User: What is the target, and where does the binder sit on it?

The target sequence: MAEPVAIAETVHDERVMKASPARVYMAFADAEARKRWEPTPPDMEMRYGPSSFEVGAHEESEMIKDGEVMAAFDTRYIDILPEKRIVSSIRVKAGGQIMSCSQSTVELVPEGNGTRVICYEQVVWFGGQNMKKEHQEGWRTLLDGLQNEVEESAA

The starting binder: DDDDDDDELTEEQIEKVQKLVKKVKKFLKEHPDSDADDPESKKFYKLLRLFIEALEELIKEGRRSYRFFIAALNFLIFLDSQVKRLEAEEDN

A model of the two together, with the target as the first chain:
């Protein structure tokens, strides 16, 4: 009764990276790689459930502060084409309340000696606010981290 | 001469977070948790304080985890809407 009306959007971003589709794909497939390139707040602990990168599996993680679960993420893999496409659904909780669910699609398209990484996200928010701007900046930031991981930036 | 890099929060995002944090802090002052004896209420107030602390630290450091930022901001906006609804009902 008092719940806000759900709000939905589509978010898109893309970037060419100087890395092969295989190398970019492995940055998603390898859970240890994801832990390296996805930043976390320094004053929180991440707790990760079992990793399983295959269609039909899911992976859970939690952000914990002072013994309390602040945010919880449940990722489920819908489709995986090695080195080509990863389709995931993501449910986000904060403070024990569902805040959003989404489907993301990451395409890996060969381009020259590199890869065009194309990201689409269809997201629904339950907290009563359109968060499209924040999600667009979030994808940009995630792509920055991914690019650094796969290109091994050196000064 | 270092670039403002893509890791920093925008001025608009900072203002949005600061405004929301101020509202939640006001709510906490008006509803002291010392009057809440049940465990769920105590946990709720603790979570609010932890979210505020985490967001203030994120702003101060100019760093972000956008997964946490989005989740926390969305949660606090949801709570603000619930508080406004409850306050409107009390004034009837």
């Amino acid at each position: 009764m008092a719940e806000p009306v759900a709000i939905a959007e589509t978010v898109h971003d893309e970037r060419v990276m100087k890395a092969s589709p295989a190398r970019v794909y492995m940055a998603f497939a390898d859970a240890e790689a994801r832990k390296r390139w996805e930043p976390t707040p320094p004053d929180m602990e991440m707790r990760y459930g079992p990793s399983s990168f295959e269609v039909g599996a899911h992976e859970e993680s939690e952000m914990i502060k002072d013994g309390e679960v602040m945010a919880a993420f449940d990722t489920r893999y819908i489709d995986i084409l090695p080195e080509k496409r990863i389709v995931s659904s993501i449910r986000v909780k904060a403070g024990g309340q569902i805040m959003s669910c989404s489907q993301s699609t990451v395409e890996l398209v060969p381009e020259g000696n590199g890869t065009r990484v194309i990201c689409y996200e269809q997201v629904v928010w339950f907290g009563g606010q359109n968060m499209k701007k924040e999600h667009q900046e979030g994808w940009r930031t995630l792509l920055d981290g991914l690019q650094n991981e796969v290109e091994e930036s050196a000064a | 001469d270092d670039d403002d890099d893509d890791d920093e929060l925008t001025e608009e995002q900072i203002e949005k977070v600061q405004k929301l944090v101020k509202k939640v802090k006001k709510f906490l002052k008006e509803h002291p948790d010392s009057d809440a004896d049940d465990p769920e209420s105590k946990k709720f107030y603790k979570l609010l304080r932890l979210f505020i602390e985490a967001l203030e630290e994120l702003i101060k450091e100019g760093r972000r985890s956008y997964r946490f930022f989005i989740a926390a901001l969305n949660f606090l906006i949801f709570l603000d809407s619930q508080v406004k609804r409850l306050e409107a009902e009390e004034d009837n």

Reply: The target is a Hyphomicrobiales protein containing an Activator of Hsp90 ATPase homologue 1/2-like C-terminal domain. Its site combines strands bearing Met70, Phe73 and Met99, a helix running through Glu134 and Gly138, and an acidic edge at Asp66 and Glu68. The 92-residue minibinder meets it mainly with its second and third helices. All structures and changes in binding here come from a computer model, with no laboratory measurement.

User: How does D7N/L50E fare? Binder Asp7 lies near target Asp144, and Leu50 packs against target Lys65, Asp66, Glu68 and Met70.

Reply: This design underperforms badly in silico, and the model cannot place it reliably. Glu50 is the likelier cause, since it swaps hydrophobic packing for a negative charge beside two target acids, but the edits are not separated. The starting binder remains the working design.

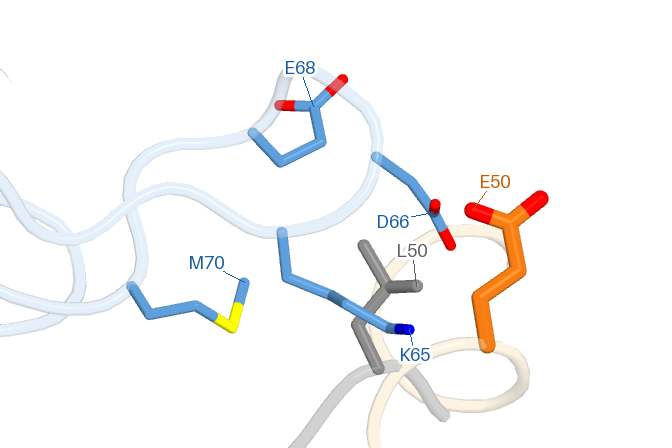
L50E beside target Lys65, Asp66, Glu68 and Met70, with the old side chain gray, the new one orange and target residues blue. The close-ups each come from a single predicted structure, whose polar contacts are dashed; some don't hold up in repeat predictions, and the text doesn't count them.

User: What about L47Y/L50M? Binder Leu47 touches target Glu68 and Gly95, and Leu50 has those same contacts from Lys65 to Met70.

Reply: Predicted binding is essentially unchanged. Tyr47 keeps Gly95, and Met50 keeps Glu68 and Met70. Binder Lys46 loses its bonds to target Asp66, while binder Phe68 gains target Met70, so losses and gains may cancel. Neither edit is kept.

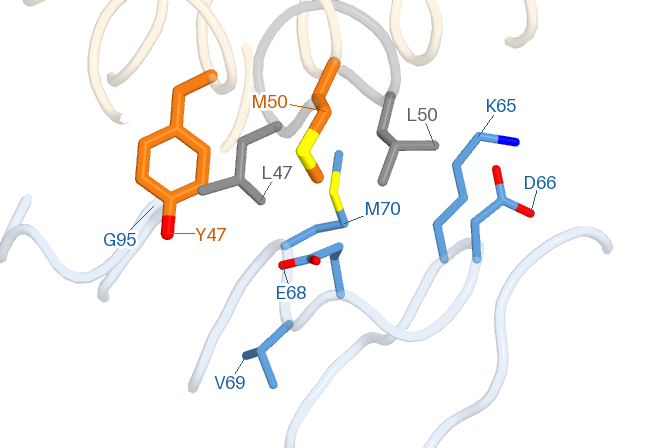
L47Y/L50M with target Lys65, Asp66, Glu68, Met70 and Gly95.

User: And E57K/S65Y? Binder Glu57 grazes target Asp43, and Ser65, in the loop before the third helix, rests on target Thr40 and Pro41.

Reply: The modelled interface is about as good as before. Tyr65 spreads along target Pro39 to Pro42, but Lys57 still only brushes Asp43, and binder Lys46 loses its salt bridge to Asp66. The wider loop contact brings no evident net benefit, and the working design stands.

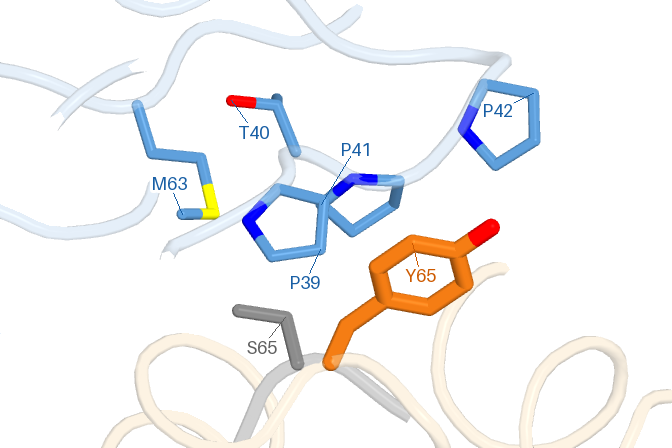
S65Y along target Pro39, Thr40, Pro41 and Pro42.

User: What does F78W/S81I do? On the binder's third helix, Phe78 packs against target Pro4, Met99 and Gly127, while Ser81 hardly reaches Pro4.

Reply: It outperforms the start in silico and becomes the working design. Trp78 keeps the old contacts, adds target Gln97, and hydrogen bonds to Glu3 and, backbone to backbone, Gly127. Ile81 packs on Pro4. The larger side chains probably cover this patch more fully, though either edit could be responsible.

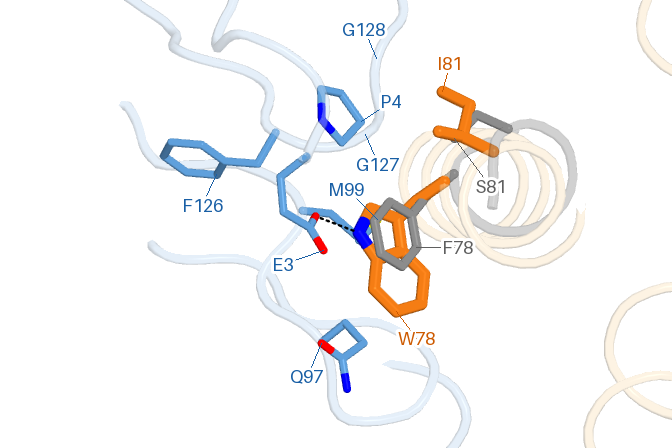
F78W/S81I near target Glu3, Pro4, Gln97, Met99 and Gly127.

User: How about K46A/I81L? Binder Lys46 forms salt bridges with target Asp66 and Glu68 and hydrogen bonds to the Asp66 backbone. Ile81 lies on Pro4.

Reply: The pair is computed to be unfavorable and is dropped. Leu81 still meets Pro4, but Ala46 has no lasting target contact, and neighboring binder Lys43 lets go of target Glu68. Losing positive charge at the acidic edge is the likeliest explanation, although Leu81 may contribute.

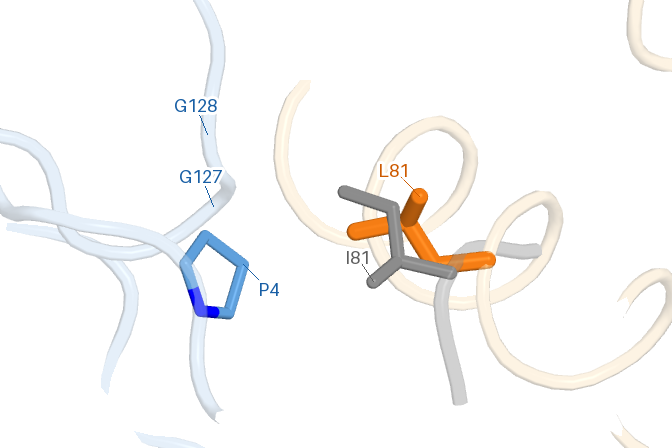
I81L beside target Pro4, Gly127 and Gly128.

User: What happens with L47Y alone? In the working design, binder Leu47 packs on target Met70.

Reply: The modelled interface deteriorates, so Leu47 stays. Tyr47 packs on target Met70 and Gly95 and hydrogen bonds to both backbones. However, binder Lys43 loses target Glu68, and Lys46 loses its hydrogen bond to Asp66. The ring seems to make its contacts at its neighbors' expense.

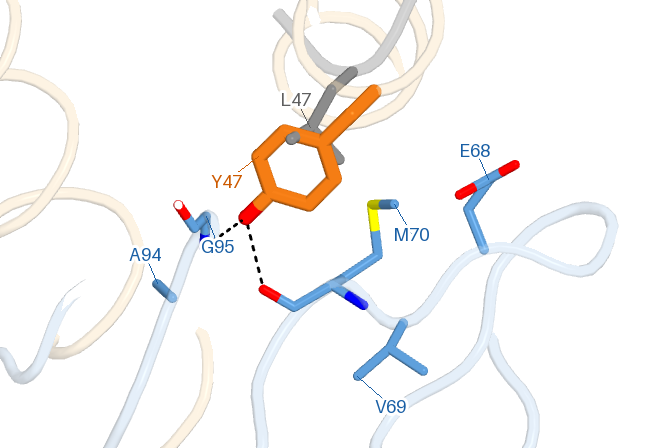
L47Y with target Glu68, Met70, Ala94 and Gly95.

User: And A54W/N74L? Binder Ala54 touches target Lys65, and Asn74 sits against target Met99 and Met131.

Reply: This is a poorer predicted binder, and it is set aside. Trp54 adds target Met44 and Met63, and Leu74 adds Val92, but the binder shifts and several contacts along the Lys65 to Glu68 edge disappear. Tryptophan's bulk may displace the helix, or position 74 may need a polar group; this pair cannot distinguish the two.

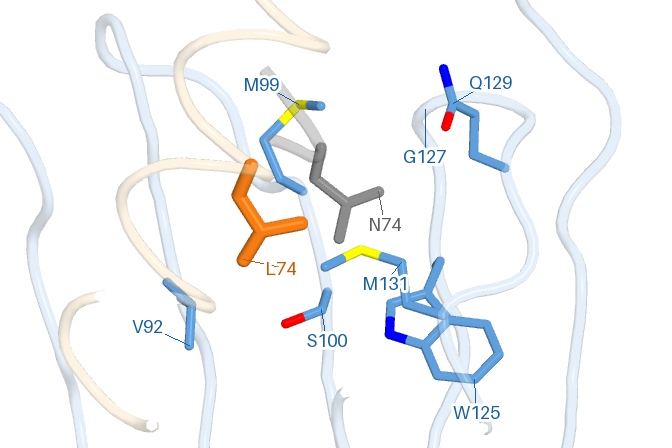
N74L among target Val92, Met99, Ser100 and Met131.

User: What about L50M by itself? Binder Leu50 still lies against target Lys65, Asp66, Glu68 and Met70.

Reply: By the model, this design is less likely to bind, and Leu50 is retained. Met50 loses target Asp66, and binder Lys43 and Lys46 give up bonds to the acidic edge. Branched leucine may seat this helix better than flexible methionine. L47Y and L50M are neutral together on the starting binder yet each unfavorable here, so context appears to matter.

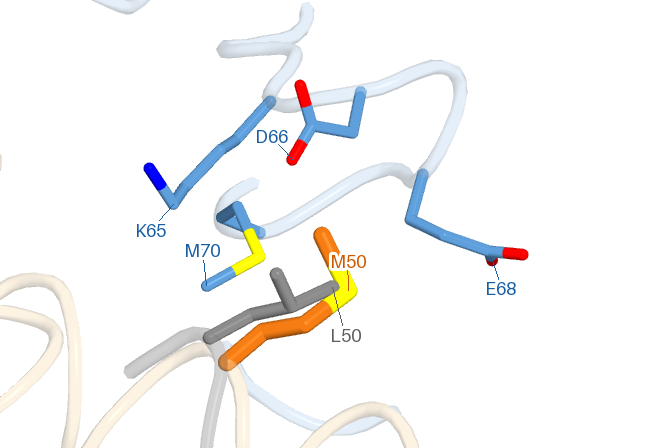
L50M against target Lys65, Asp66, Glu68 and Met70.

User: How does Q82N do? Binder Gln82 makes only glancing contact with target Glu3 and Pro4.

Reply: It underperforms in silico and is not kept. The shorter Asn82 holds no target contact, binder Trp78 loses its backbone hydrogen bond to Gly127, and binder Phe68 leaves Pro41. The effect may be indirect, as Gln82's faint contacts hardly explain it.

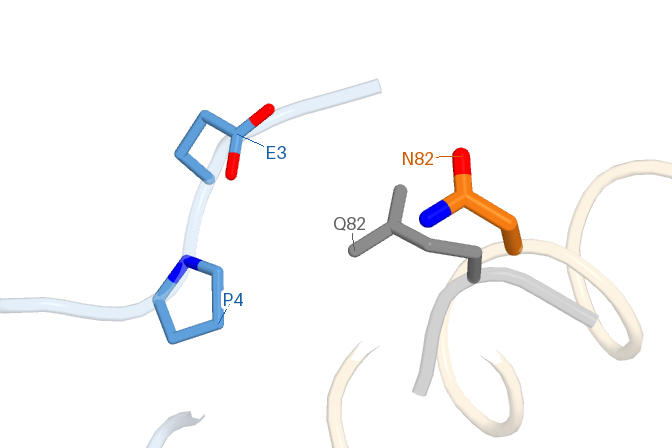
Q82N near target Glu3 and Pro4.

User: What about F68E? Binder Phe68, early in the third helix, packs on target Pro41, Met44, Met63 and Met70.

Reply: The modelled interface improves, making this the working design. Binder Glu68 keeps only Pro41, and the pose shifts: binder Tyr66 now packs on target Trp139 and makes a backbone hydrogen bond to Glu38. Giving up hydrophobic contact usually hurts, so the gain probably comes from the new seating, which the bulky ring may have obstructed.

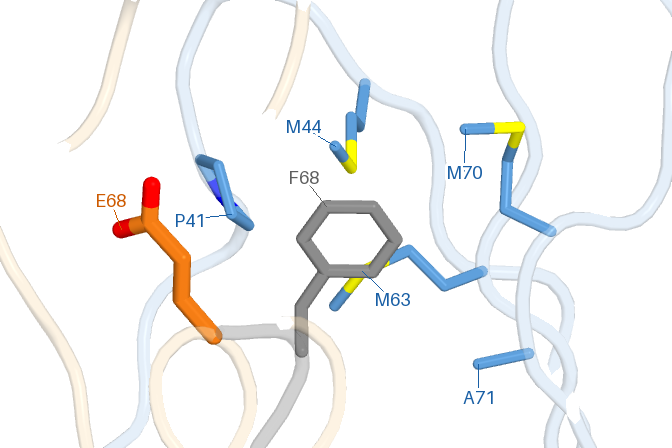
F68E with target Pro41, Met44, Met63 and Met70.

User: And I77Y? Binder Ile77 now nestles among target Met99, Trp125, Gln129 and Met131.

Reply: The edit is computed to be strongly unfavorable, and Ile77 stays. Tyr77 keeps Met99 and Trp125 and hydrogen bonds to the backbones of target Phe126 and Gly127, but leaves Gln129 and Met131. Binder Gln13, Tyr66 and Asn74 lose hydrogen bonds to target Glu137, Glu38 and Ser100, respectively. The ring is probably too long for this spot and disturbs the helix's fit.

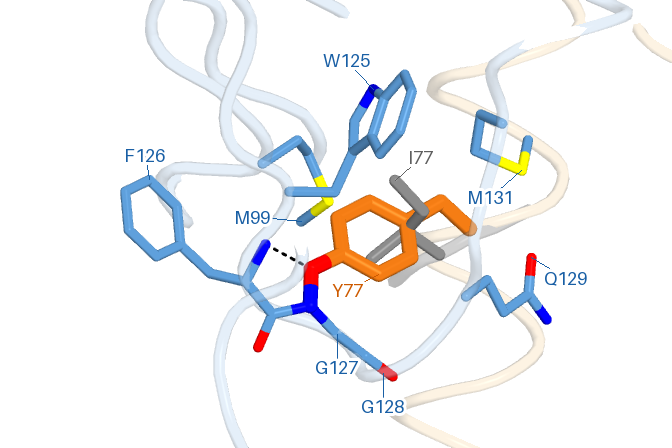
I77Y among target Met99, Trp125, Phe126, Gly127 and Met131.

User: How about D4W/I77T? Binder Asp4 has no persistent target contact, and Ile77 occupies that same patch.

Reply: The result is a poorer predicted binder, so both edits are dropped. Trp4 makes no stable contact either. Thr77 touches target Met99 and Gly127 but loses Trp125, Gln129 and Met131, and the hydrogen bond from binder Asn74 to Ser100 again disappears. Although Trp4 cannot be excluded, both replacements at 77 suggest a need for a medium-sized hydrophobic side chain.

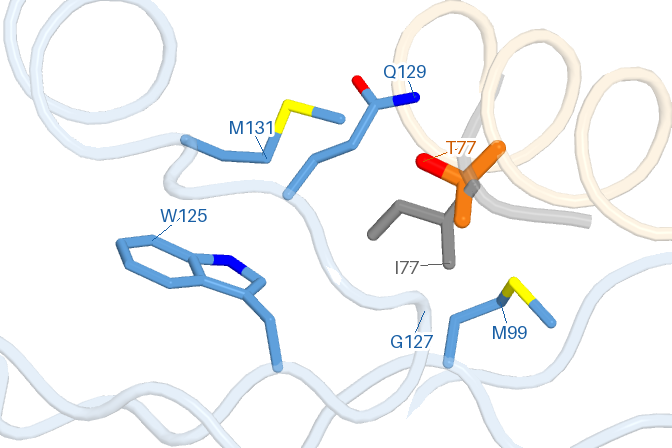
I77T with target Met99, Trp125, Gly127, Gln129 and Met131.

User: What does K16Q/F75L do? Binder Lys16, on the first helix, now just skims target Glu134, and Phe75 packs on target Met70, Ala71 and Ala94.

Reply: This design is far less likely to bind, by the model, which finds no dependable placement for it. Leucine may cover the strands less well than an aromatic ring, though removing a positive charge near Glu134 could also matter. The working design is unchanged.

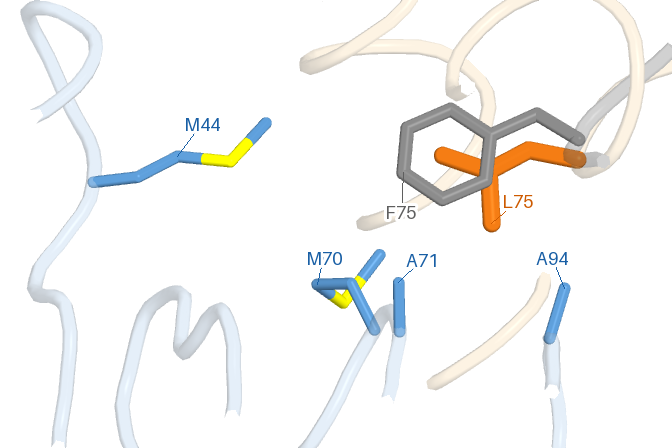
F75L near target Met44, Met70, Ala71 and Ala94.

User: And Y66L/F69D? Binder Tyr66 hydrogen bonds to target Glu121 and, through a backbone bond, Glu38, and packs on Gly138, Trp139 and Leu142. Phe69 rests on target Gly138.

Reply: The modelled interface deteriorates sharply, and neither edit is carried forward. Leu66 keeps only Gly138, and Asp69 has no sustained contact. Leucine probably lacks the reach and polar tip to engage Glu121, while aspartate puts negative charge near a helix carrying Glu134 and Glu137. Either could drive the loss.

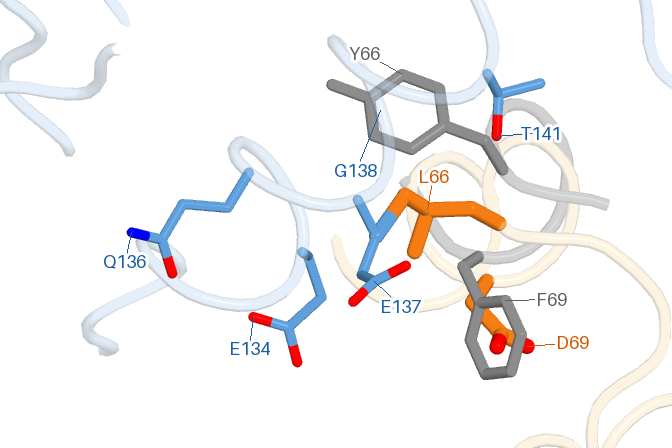
Y66L/F69D near target Glu134, Glu137, Gly138 and Thr141, with the old binder laid onto the new pose.

User: What about Y66R/F75Y? Binder Tyr66 has those same contacts, including Glu121, and Phe75 lies on target Met70, Ala71 and Ala94.

Reply: This is a better predicted binder and becomes the working design. Arg66 keeps the packing on Gly138, Trp139 and Leu142 and forms a salt bridge with Glu121. Tyr75 keeps Met70 and Ala71, trading Ala94 for Met44, and binder Arg63 gains a salt bridge to target Glu137. Arginine's long stem and charged tip plausibly suit position 66, but the two edits share the credit.

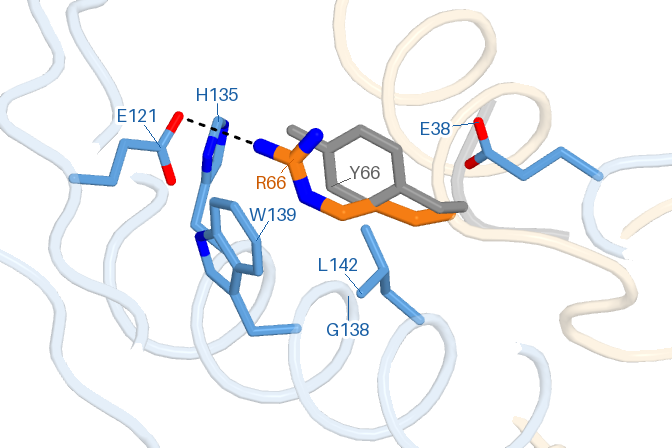
Y66R with target Glu38, Glu121, Gly138, Trp139 and Leu142.

User: Which design is best overall?

Reply: The one carrying Y66R/F68E/F75Y/F78W/S81I, which far outperforms the start in silico and has a confidently predicted interface.

Its sequence: DDDDDDDELTEEQIEKVQKLVKKVKKFLKEHPDSDADDPESKKFYKLLRLFIEALEELIKEGRRSRREFIAALNYLIWLDIQVKRLEAEEDN

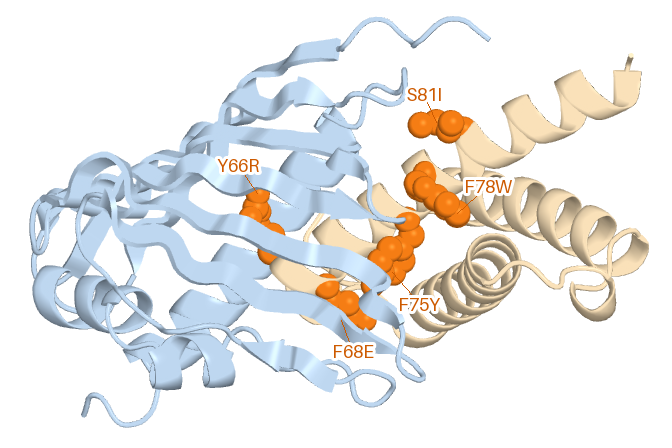
The whole final complex, with the target pale blue, the binder pale orange and side chains that differ from the start as orange spheres.

User: What does this target want from a binder?

Reply: The predictions favor an interface carried by the binder's third helix. Position 66 suits a long side chain with a polar or positive tip that reaches target Glu121. Position 68 does better with glutamate than phenylalanine, and 77 prefers isoleucine against target Met99, Trp125 and Met131. Paired edits more tentatively support Phe69 over target Gly138, Asn74 bonding to Ser100, an aromatic ring at 75 on Met70, and Trp78 and Ile81 around Met99 and Gly127.

On the second helix, the predictions favor leucines at 47 and 50, with lysines at 43 and 46 facing target Asp66 and Glu68. They argue against a large ring at 77, shortening Gln82 and, less certainly, bulk at 54 or acids at 50 and 69. Above all, they suggest avoiding edits that add local contacts while loosening the hold on the acidic edge or disturbing the seating of the third helix.